# A nanobody against a Streptomyces VOC family protein

Let us begin with a phenylalanine. It sits on a strand of our target, a VOC family protein from Streptomyces, with a proline-bearing loop and a charged helix completing the site. Our binder is a nanobody. Every structure here is computed, and every outcome is a judgement of that modelled interface, with nothing measured.

The target: MSILKTYARLYADSVEQALPLLQQLTGSAEPDLRFTDGEVELVGIGDFLLFAGPPEERAKHMHASATVVVADLDDLTETLIAGGAVITEAATPAPTGRYLYARHVGGPEVEYVEWTPDLVQRIISQ

The starting nanobody: QVQLVESGGGLVQAGGSLKVSCAASGRTSRIEQTAWFRQAPGKEREFVSGINVAGIIKYADSVKGRFTISRDNTKNTVSLQMDSLKPEDTAVYYCAAAEAMTVEWGLPEKYDYWGQGTQVTVSS

Backbone model:
């Protein structure tokens, strides 16, 4: 189990309005991850993961405090359960690999993601 | 901008094989997902297959096991190998590219760039 990257999750009405400041703060000219899910756009830039779209739609993503990319989701799951966390959404395929949600002791919920090797190479190992 | 050019279309007998290719040029680093769509006369454009930068591949049920999508990043080319072709595969095949990955692989509005299409005709 190895944490490769941790995203702070941000929520906004649109990418167009929110992205310029994030580009300036991170020093990144372009996002390294772009993804759409219905009317919600997800944009990864630096250590921020921006969720942009209509309030009702983006609210569906607001239950998690962080998105944490790990090398091995199965090993992570064993560690989470041994530590008293509860898997609230089981590992599910996604265009980036697979993800799950877990609620930690004390209540915070976190999204854990295992990216494909190609995506790890593109974003982490560059 | 990104330009997409399809090639490799033609006439083939049922049961035969054909490979179509999509070459991308311009700002190709913006491409996060590439897909093949097809459109037969009088029908709506339909999703055939796609591949994204994470290496995830999707096939329409109607082509699974017969078609294989592949990508060559050094040539900025995405190809579709079509085996066991049937007359119902006859269509114009379009390459499409998106600047964002999507779970909605089959929605044309999620793709930002489109090629001109290449005709595939399968005779009985």
């Amino acid at each position: 189990m190895s944490i490769l990257k941790t995203y702070a999750r941000l929520y906004a009405d649109s990418v167009e309005q929110a992205l310029p400041l994030l580009q300036q703060l991170t020093g990144s000219a372009e996002p390294d991850l772009r993804f759409t899910d219905g009317e919600v756009e997800l944009v990864g830039i630096g250590d921020f993961l921006l969720f942009a779209g209509p309030p009702e739609e983006r609210a569906k993503h607001m239950h998690a405090s962080a998105t944490v990319v790990v090398a091995d989701l199965d090993d992570l799951t064993e560690t989470l359960i041994a530590g008293g966390a509860v898997i609230t959404e089981a590992a599910t395929p996604a265009p980036t690999g697979r993800y799950l949600y877990a609620r930690h002791v004390g209540g915070p919920e976190v999204e854990y993601v295992e990216w494909t090797p190609d995506l790890v190479q593109r974003i982490i190992s560059q | 901008q990104v330009q997409l050019v399809e090639s490799g279309g033609g006439l083939v007998q049922a049961g035969g094989s054909l490979k179509v290719s999509c070459a991308a040029s311009g700002r190709t680093s913006r491409i996060e997902q590439t897909a093949w769509f097809r459109q037969a006369p009088g029908k709506e454009r339909e999703f055939v297959s796609g591949i994204n930068v994470a290496g995830i591949i999707k096939y329409a049920d109607s082509v699974k096991g017969r078609f294989t999508i592949s990508r060559d990043n050094t040539k900025n080319t995405v190809s579709l190998q079509m085996d066991s072709l049937k007359p119902e595969d006859t269509a114009v095949y379009y390459c499409a590219a998106a600047e964002a990955m999507t779970v909605e692989w089959g929605l044309p509005e999620k793709y930002d760039y489109w090629g001109q299409g290449t005709q595939v005709t399968v005779s009985s």

Numbering is sequential along each chain, without an antibody scheme. The binder's CDR3 lies along the target strand carrying that phenylalanine, Phe35. CDR2 meets the target's Pro95 loop and the helix bearing Asp118, Leu119 and Arg122, while CDR1 reaches its Arg34. Each variant edits the running best and is compared with it.

## CDR2 and CDR3, from helix to strand

We start with Ala54Asn + Lys110Thr, which the calculation strongly disfavors. Ala54, in CDR2, nestles against the target's Thr96, Thr116 and Leu119, its backbone hydrogen-bonded to Thr116. Lys110, in CDR3, bonds to the backbone of target Gly38. The variant cannot be placed reliably, and either edit could be responsible.

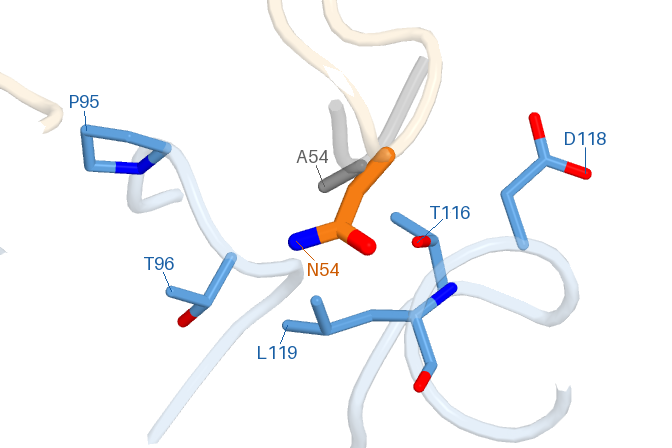
Ala54Asn, laid onto the earlier pose near target Thr96, Thr116 and Leu119, with the old side chain gray, the new one orange and target residues blue. Each close-up shows one of several predicted models, with close polar atoms joined by dashes; only those that persist from model to model count as bonds in the text.

With Val103Trp, the modelled interface improves. This CDR3 valine touches the target's Phe35 and Pro95; tryptophan keeps both and reaches its Asp37, Pro93, Ala94 and Tyr99. The broad ring probably fills space that valine leaves open, outweighing a new closeness between binder Glu104 and the similarly charged Asp37. This becomes the running best.

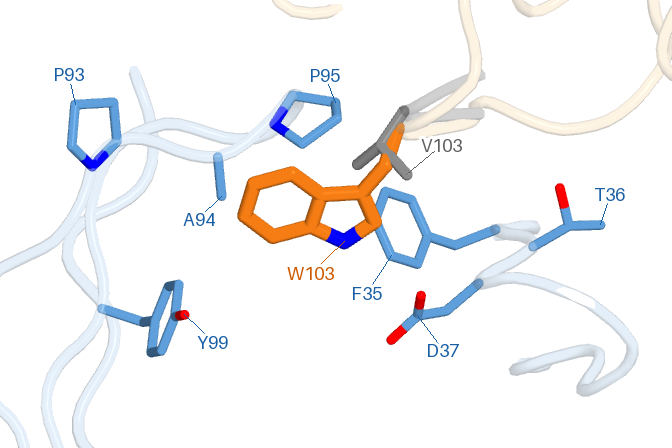
Val103Trp among target Phe35, Asp37, Pro93, Ala94, Pro95 and Tyr99.

Next door, Glu104Tyr + Trp105Phe leaves the assessment essentially unchanged. Neither new ring holds a lasting contact. The repulsion from target Asp37 goes, but so do hydrogen bonds to its Gly38 and Thr36, while binder Arg27 gains a salt bridge to target Glu30. Gains and losses may cancel, and we keep the running best.

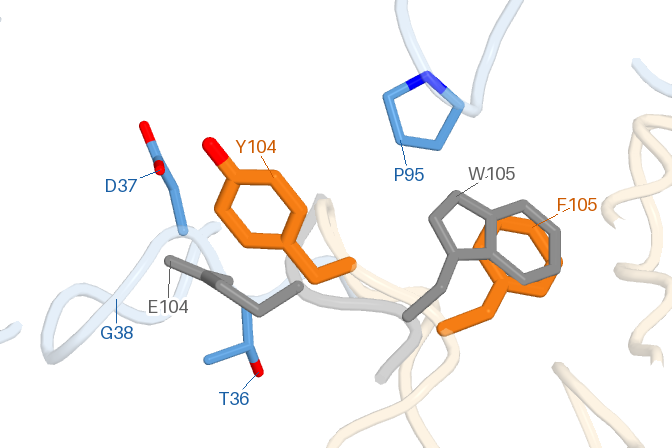
Glu104Tyr + Trp105Phe near target Asp37, Gly38 and Pro95.

Lys110Arg makes no appreciable difference. Arginine, also long and positive, donates the same hydrogen bond to the target's Gly38 backbone. Lysine stays.

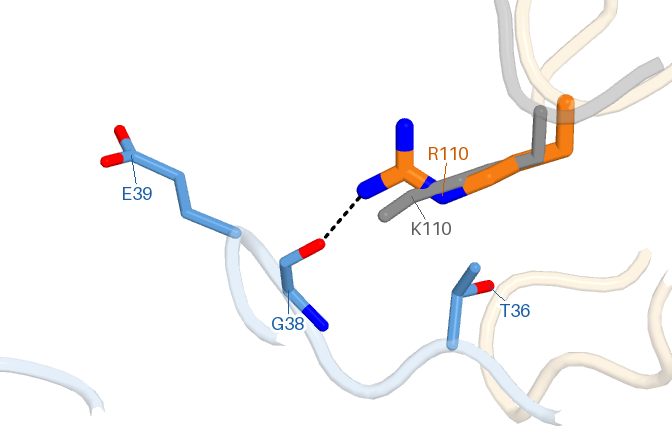
Lys110Arg beside target Thr36, Gly38 and Glu39.

Under Ile31Leu + Met101Arg, the modelled interface deteriorates sharply. Ile31, in CDR1, only grazes target Arg122, and leucine loses that touch. Met101, in CDR3, rests against the target's Phe35 and Thr96 and pairs backbones with its Arg34 and Thr36. Arginine keeps the pairing and adds a salt bridge to Asp118, but approaches the positive Arg122. Meanwhile, binder Asn52, Val53 and Ala54 each lose an interaction, suggesting that the new contacts come at CDR2's expense.

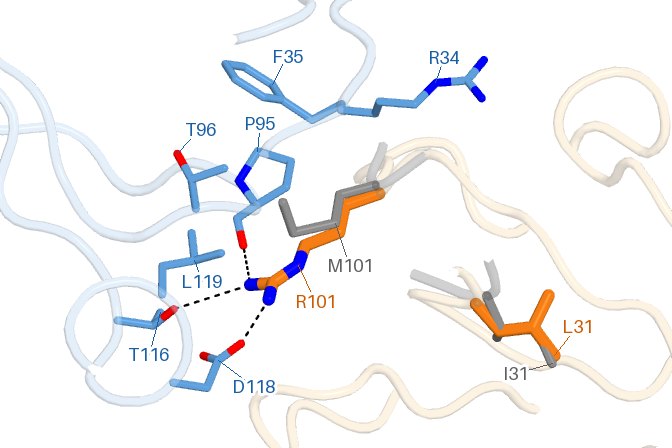
Ile31Leu + Met101Arg, with target Phe35, Pro95, Thr116, Asp118 and Leu119.

## CDR1 and CDR2, around the helix and Arg34

Ala54His is heavily disfavored by the calculation, and no dependable pose emerges. Here the edit stands alone, so we can infer that a ring is too much for the space between the target's Thr96, Thr116 and Leu119.

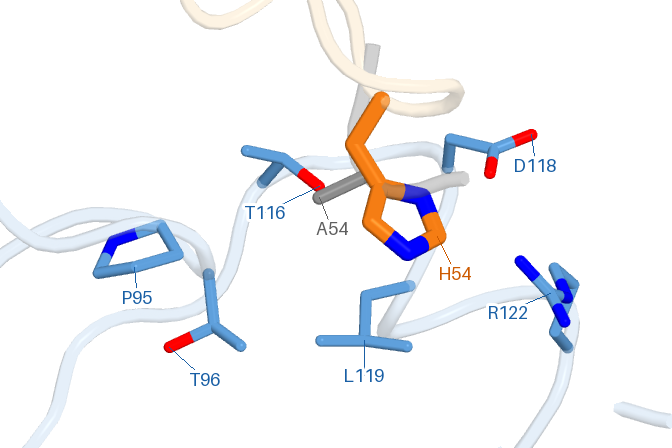
Ala54His beside target Thr96, Thr116 and Leu119.

For Arg30Ser + Ala54Lys, the deterioration is severe, and the binder's position becomes uncertain. Serine removes the positive charge with which CDR1 pairs with target Glu30, while lysine brings a long, charged chain to alanine's niche. Crowding is plausible, though we cannot separate the edits.

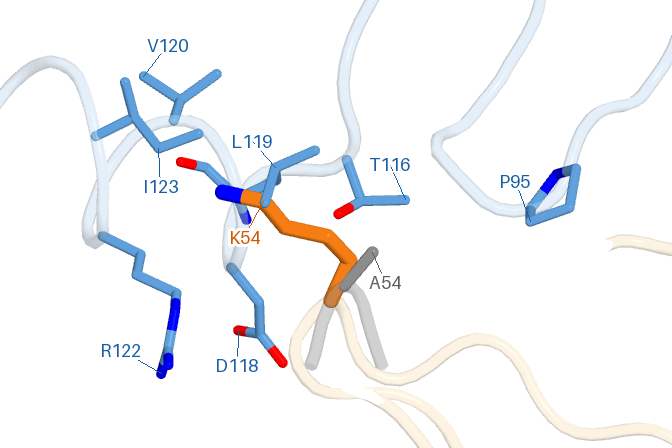
Ala54Lys, laid onto the earlier pose near target Thr116, Asp118, Leu119 and Arg122.

The calculation strongly disfavors Arg30Tyr + Ile56Pro. Tyrosine turns the salt bridge with target Glu30 into a hydrogen bond, and proline, like isoleucine, lies against the target's Pro95 and Thr116. These modest changes do not explain so large a drop; proline may constrain the CDR2 backbone.

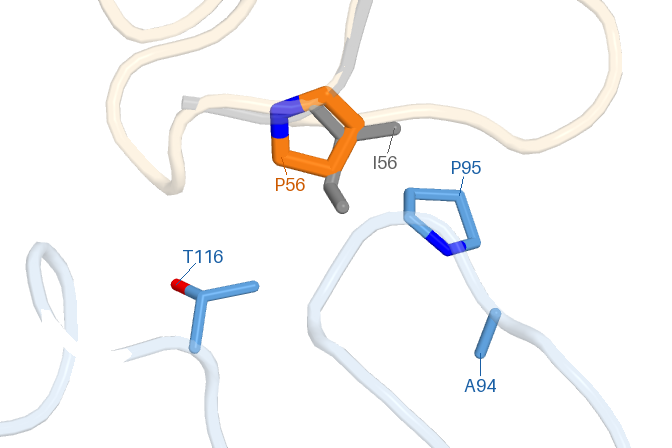
Ile56Pro beside target Ala94, Pro95 and Thr116.

With Ala54Asp + Glu99Asp, the modelled interface deteriorates greatly, leaving no trustworthy pose. Binder Glu99, in CDR3, only brushes target Arg34. I would sooner suspect position 54, where aspartate adds bulk and a negative charge near target Asp118, but that is an inference.

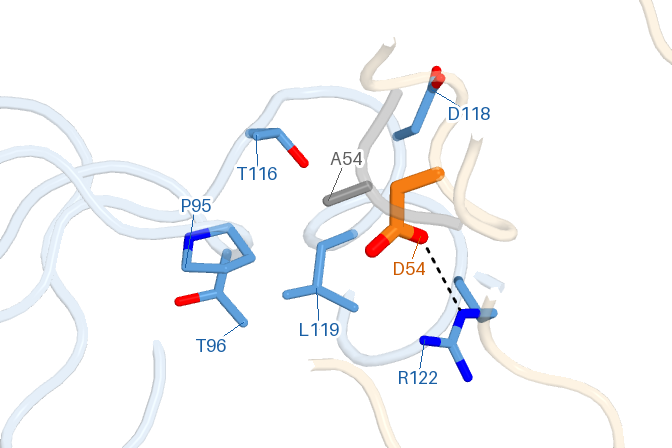
Ala54Asp near target Thr96, Thr116, Asp118 and Leu119.

Glu32Arg + Gly55Asp is disfavored by a wide margin. In CDR1, arginine trades glutamate's hydrogen bond to the target's Arg34 backbone for one to its Pro31, and sits near its Arg34 and Arg122. In CDR2, aspartate presses against target Asp118, which glycine scarcely reaches. Both edits bring like charges together, a likely cost, and binder Met101 and Trp103 also lose some packing.

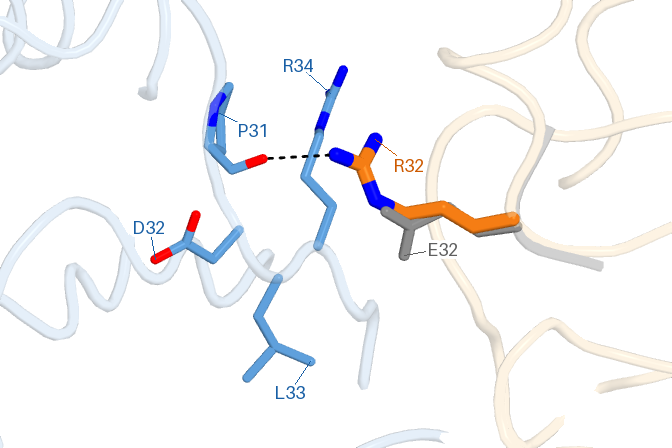
Glu32Arg near target Pro31, Leu33 and Arg34.

Ser29Asn leaves the calculation indifferent. Both small polar residues merely skim target Arg122 from CDR1, so we retain serine.

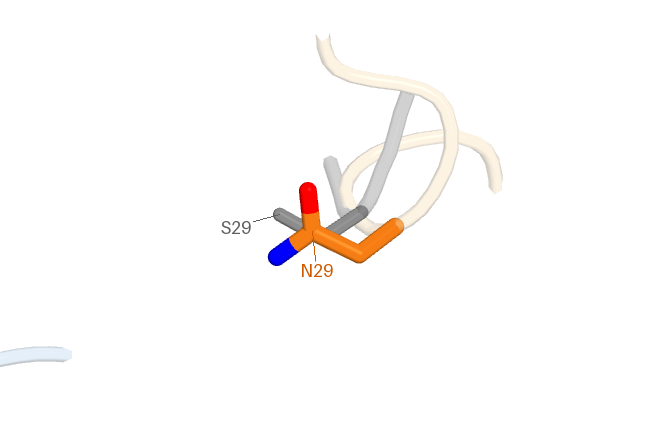
Ser29Asn, with no target residue close enough to be drawn.

Ala54Leu makes the modelled interface deteriorate drastically, with no settled pose. Leucine is nonpolar and might seem a natural partner for target Leu119. Yet it fares like the polar and charged replacements, which points to size as the problem.

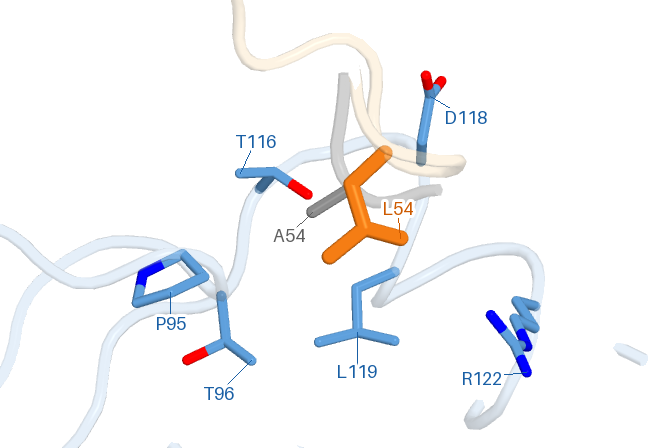
Ala54Leu against target Thr96, Thr116 and Leu119.

## Along the Phe35 strand

Met101Gln is strongly disfavored, and the binder cannot be positioned with confidence. Glutamine is about as long as methionine, but its polar amide presumably makes a poor neighbour for the ring of target Phe35.

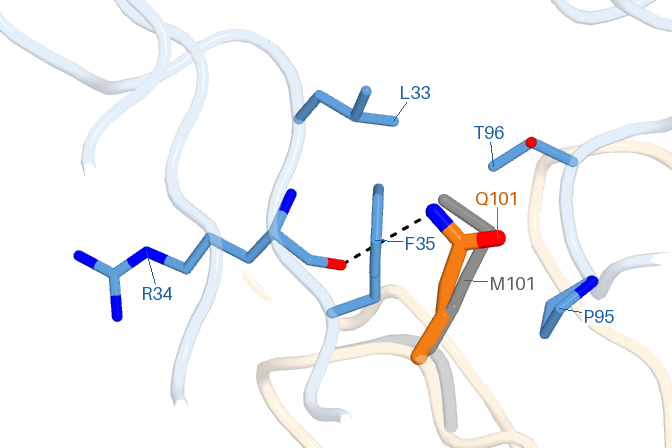
Met101Gln near target Leu33, Phe35, Pro95 and Thr96.

The calculation favors Glu32Asp + Thr102Gly. The shorter acid in CDR1 exchanges the bond to the target's Arg34 backbone for salt bridges with its Arg34 and Arg122. Glycine gives up threonine's hydrogen bond to target Thr36, perhaps letting CDR3 settle: binder Glu99 now bonds through its backbone to Arg34, and Met101 reaches target Leu119. We cannot divide the credit, and both edits enter the running best.

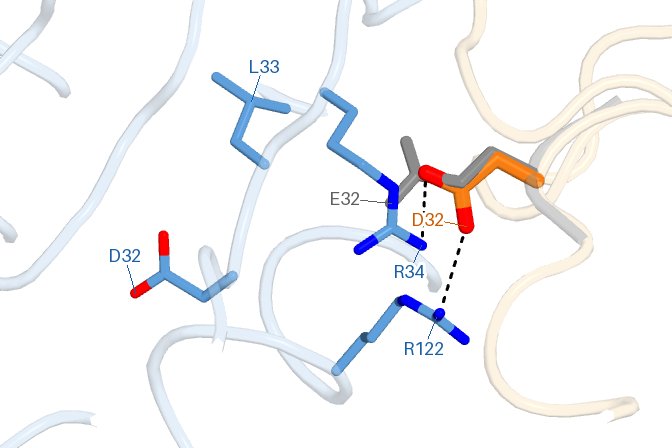
Glu32Asp with target Arg34 and Arg122.

With Ser29Arg + Trp103Asn, the modelled interface deteriorates. Arginine at 29 still only grazes target Arg122. Asparagine keeps contact with the target's Phe35 and Pro95 and hydrogen-bonds to its Asp37, but no longer reaches its Ala94 or Tyr99. The lost aromatic surface is the likelier cause.

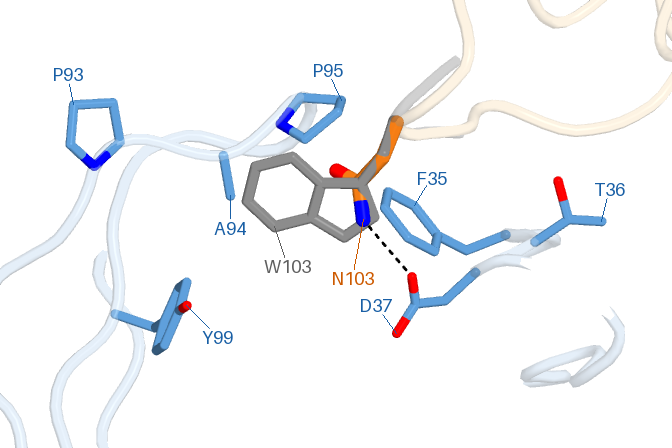
Trp103Asn among target Phe35, Asp37, Ala94, Pro95 and Tyr99.

Met101Tyr is heavily disfavored by the calculation and yields no credible pose. Methionine can bend between the target's Phe35, Thr96 and Leu119, where a rigid ring probably cannot. Taken with glutamine and arginine, this suggests a need for something both slender and nonpolar.

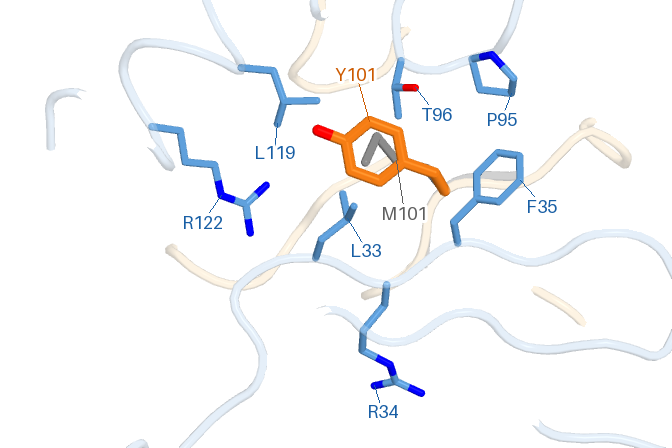
Met101Tyr near target Phe35, Thr96 and Leu119.

## CDR2 between Pro95 and the helix

Asn52Met brings a steep deterioration, and the modelled placement becomes unreliable. Asparagine hydrogen-bonds to the backbone of target Pro95. Methionine's longer side chain cannot donate that bond, which may be what holds this end of CDR2 in place.

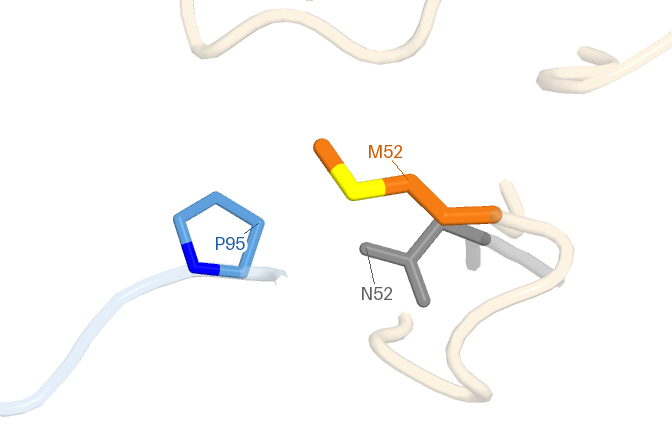
Asn52Met beside target Pro95.

Val53Ile + Gly55Thr is favored by the calculation. Isoleucine keeps valine's contact with target Arg122 and extends to its Leu119. Threonine lies against target Asp118 and hydrogen-bonds to it, offering a neutral hydroxyl where the earlier aspartate offers a like charge. Either edit or both may contribute, and both are carried forward.

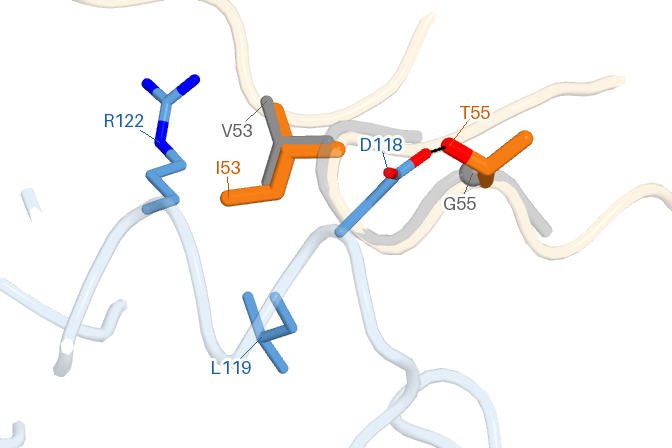
Val53Ile + Gly55Thr against target Asp118, Leu119 and Arg122.

## The whole interface

That variant is our overall best. It carries Glu32Asp + Val53Ile + Gly55Thr + Thr102Gly + Val103Trp, its interface is confidently modelled, and the calculation favors it far above the starting nanobody.

Its sequence: QVQLVESGGGLVQAGGSLKVSCAASGRTSRIDQTAWFRQAPGKEREFVSGINIATIIKYADSVKGRFTISRDNTKNTVSLQMDSLKPEDTAVYYCAAAEAMGWEWGLPEKYDYWGQGTQVTVSS

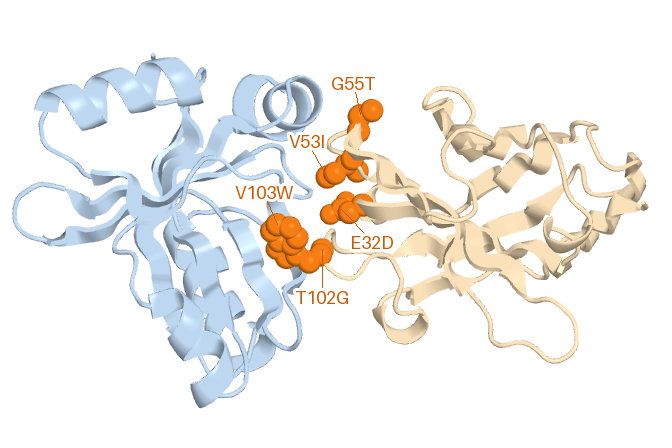
The final complex, with the target pale blue, the binder pale orange and the side chains that differ from the start as orange spheres.

So what does this target want? The predictions favor a CDR3 that pairs backbones with the Phe35 strand, with a flexible, nonpolar methionine at binder position 101 and a broad tryptophan at 103 spanning the target's Phe35, Pro95 and Tyr99. In CDR2, they favor Asn52 as a donor to the Pro95 backbone, and a small alanine at 54.

With less certainty, because the edits come in pairs, they favor aspartate at 32 between the target's arginines, glycine at 102, isoleucine at 53 against Leu119 and threonine at 55 facing Asp118. Binder Arg30 and Ile56 seem worth keeping, while positions 29 and 110 tolerate conservative edits.

The predictions argue against anything larger at 54, polar or ring-shaped side chains at 101, losing the donor at 52, and like charges facing the target's Arg34, Arg122 or Asp118.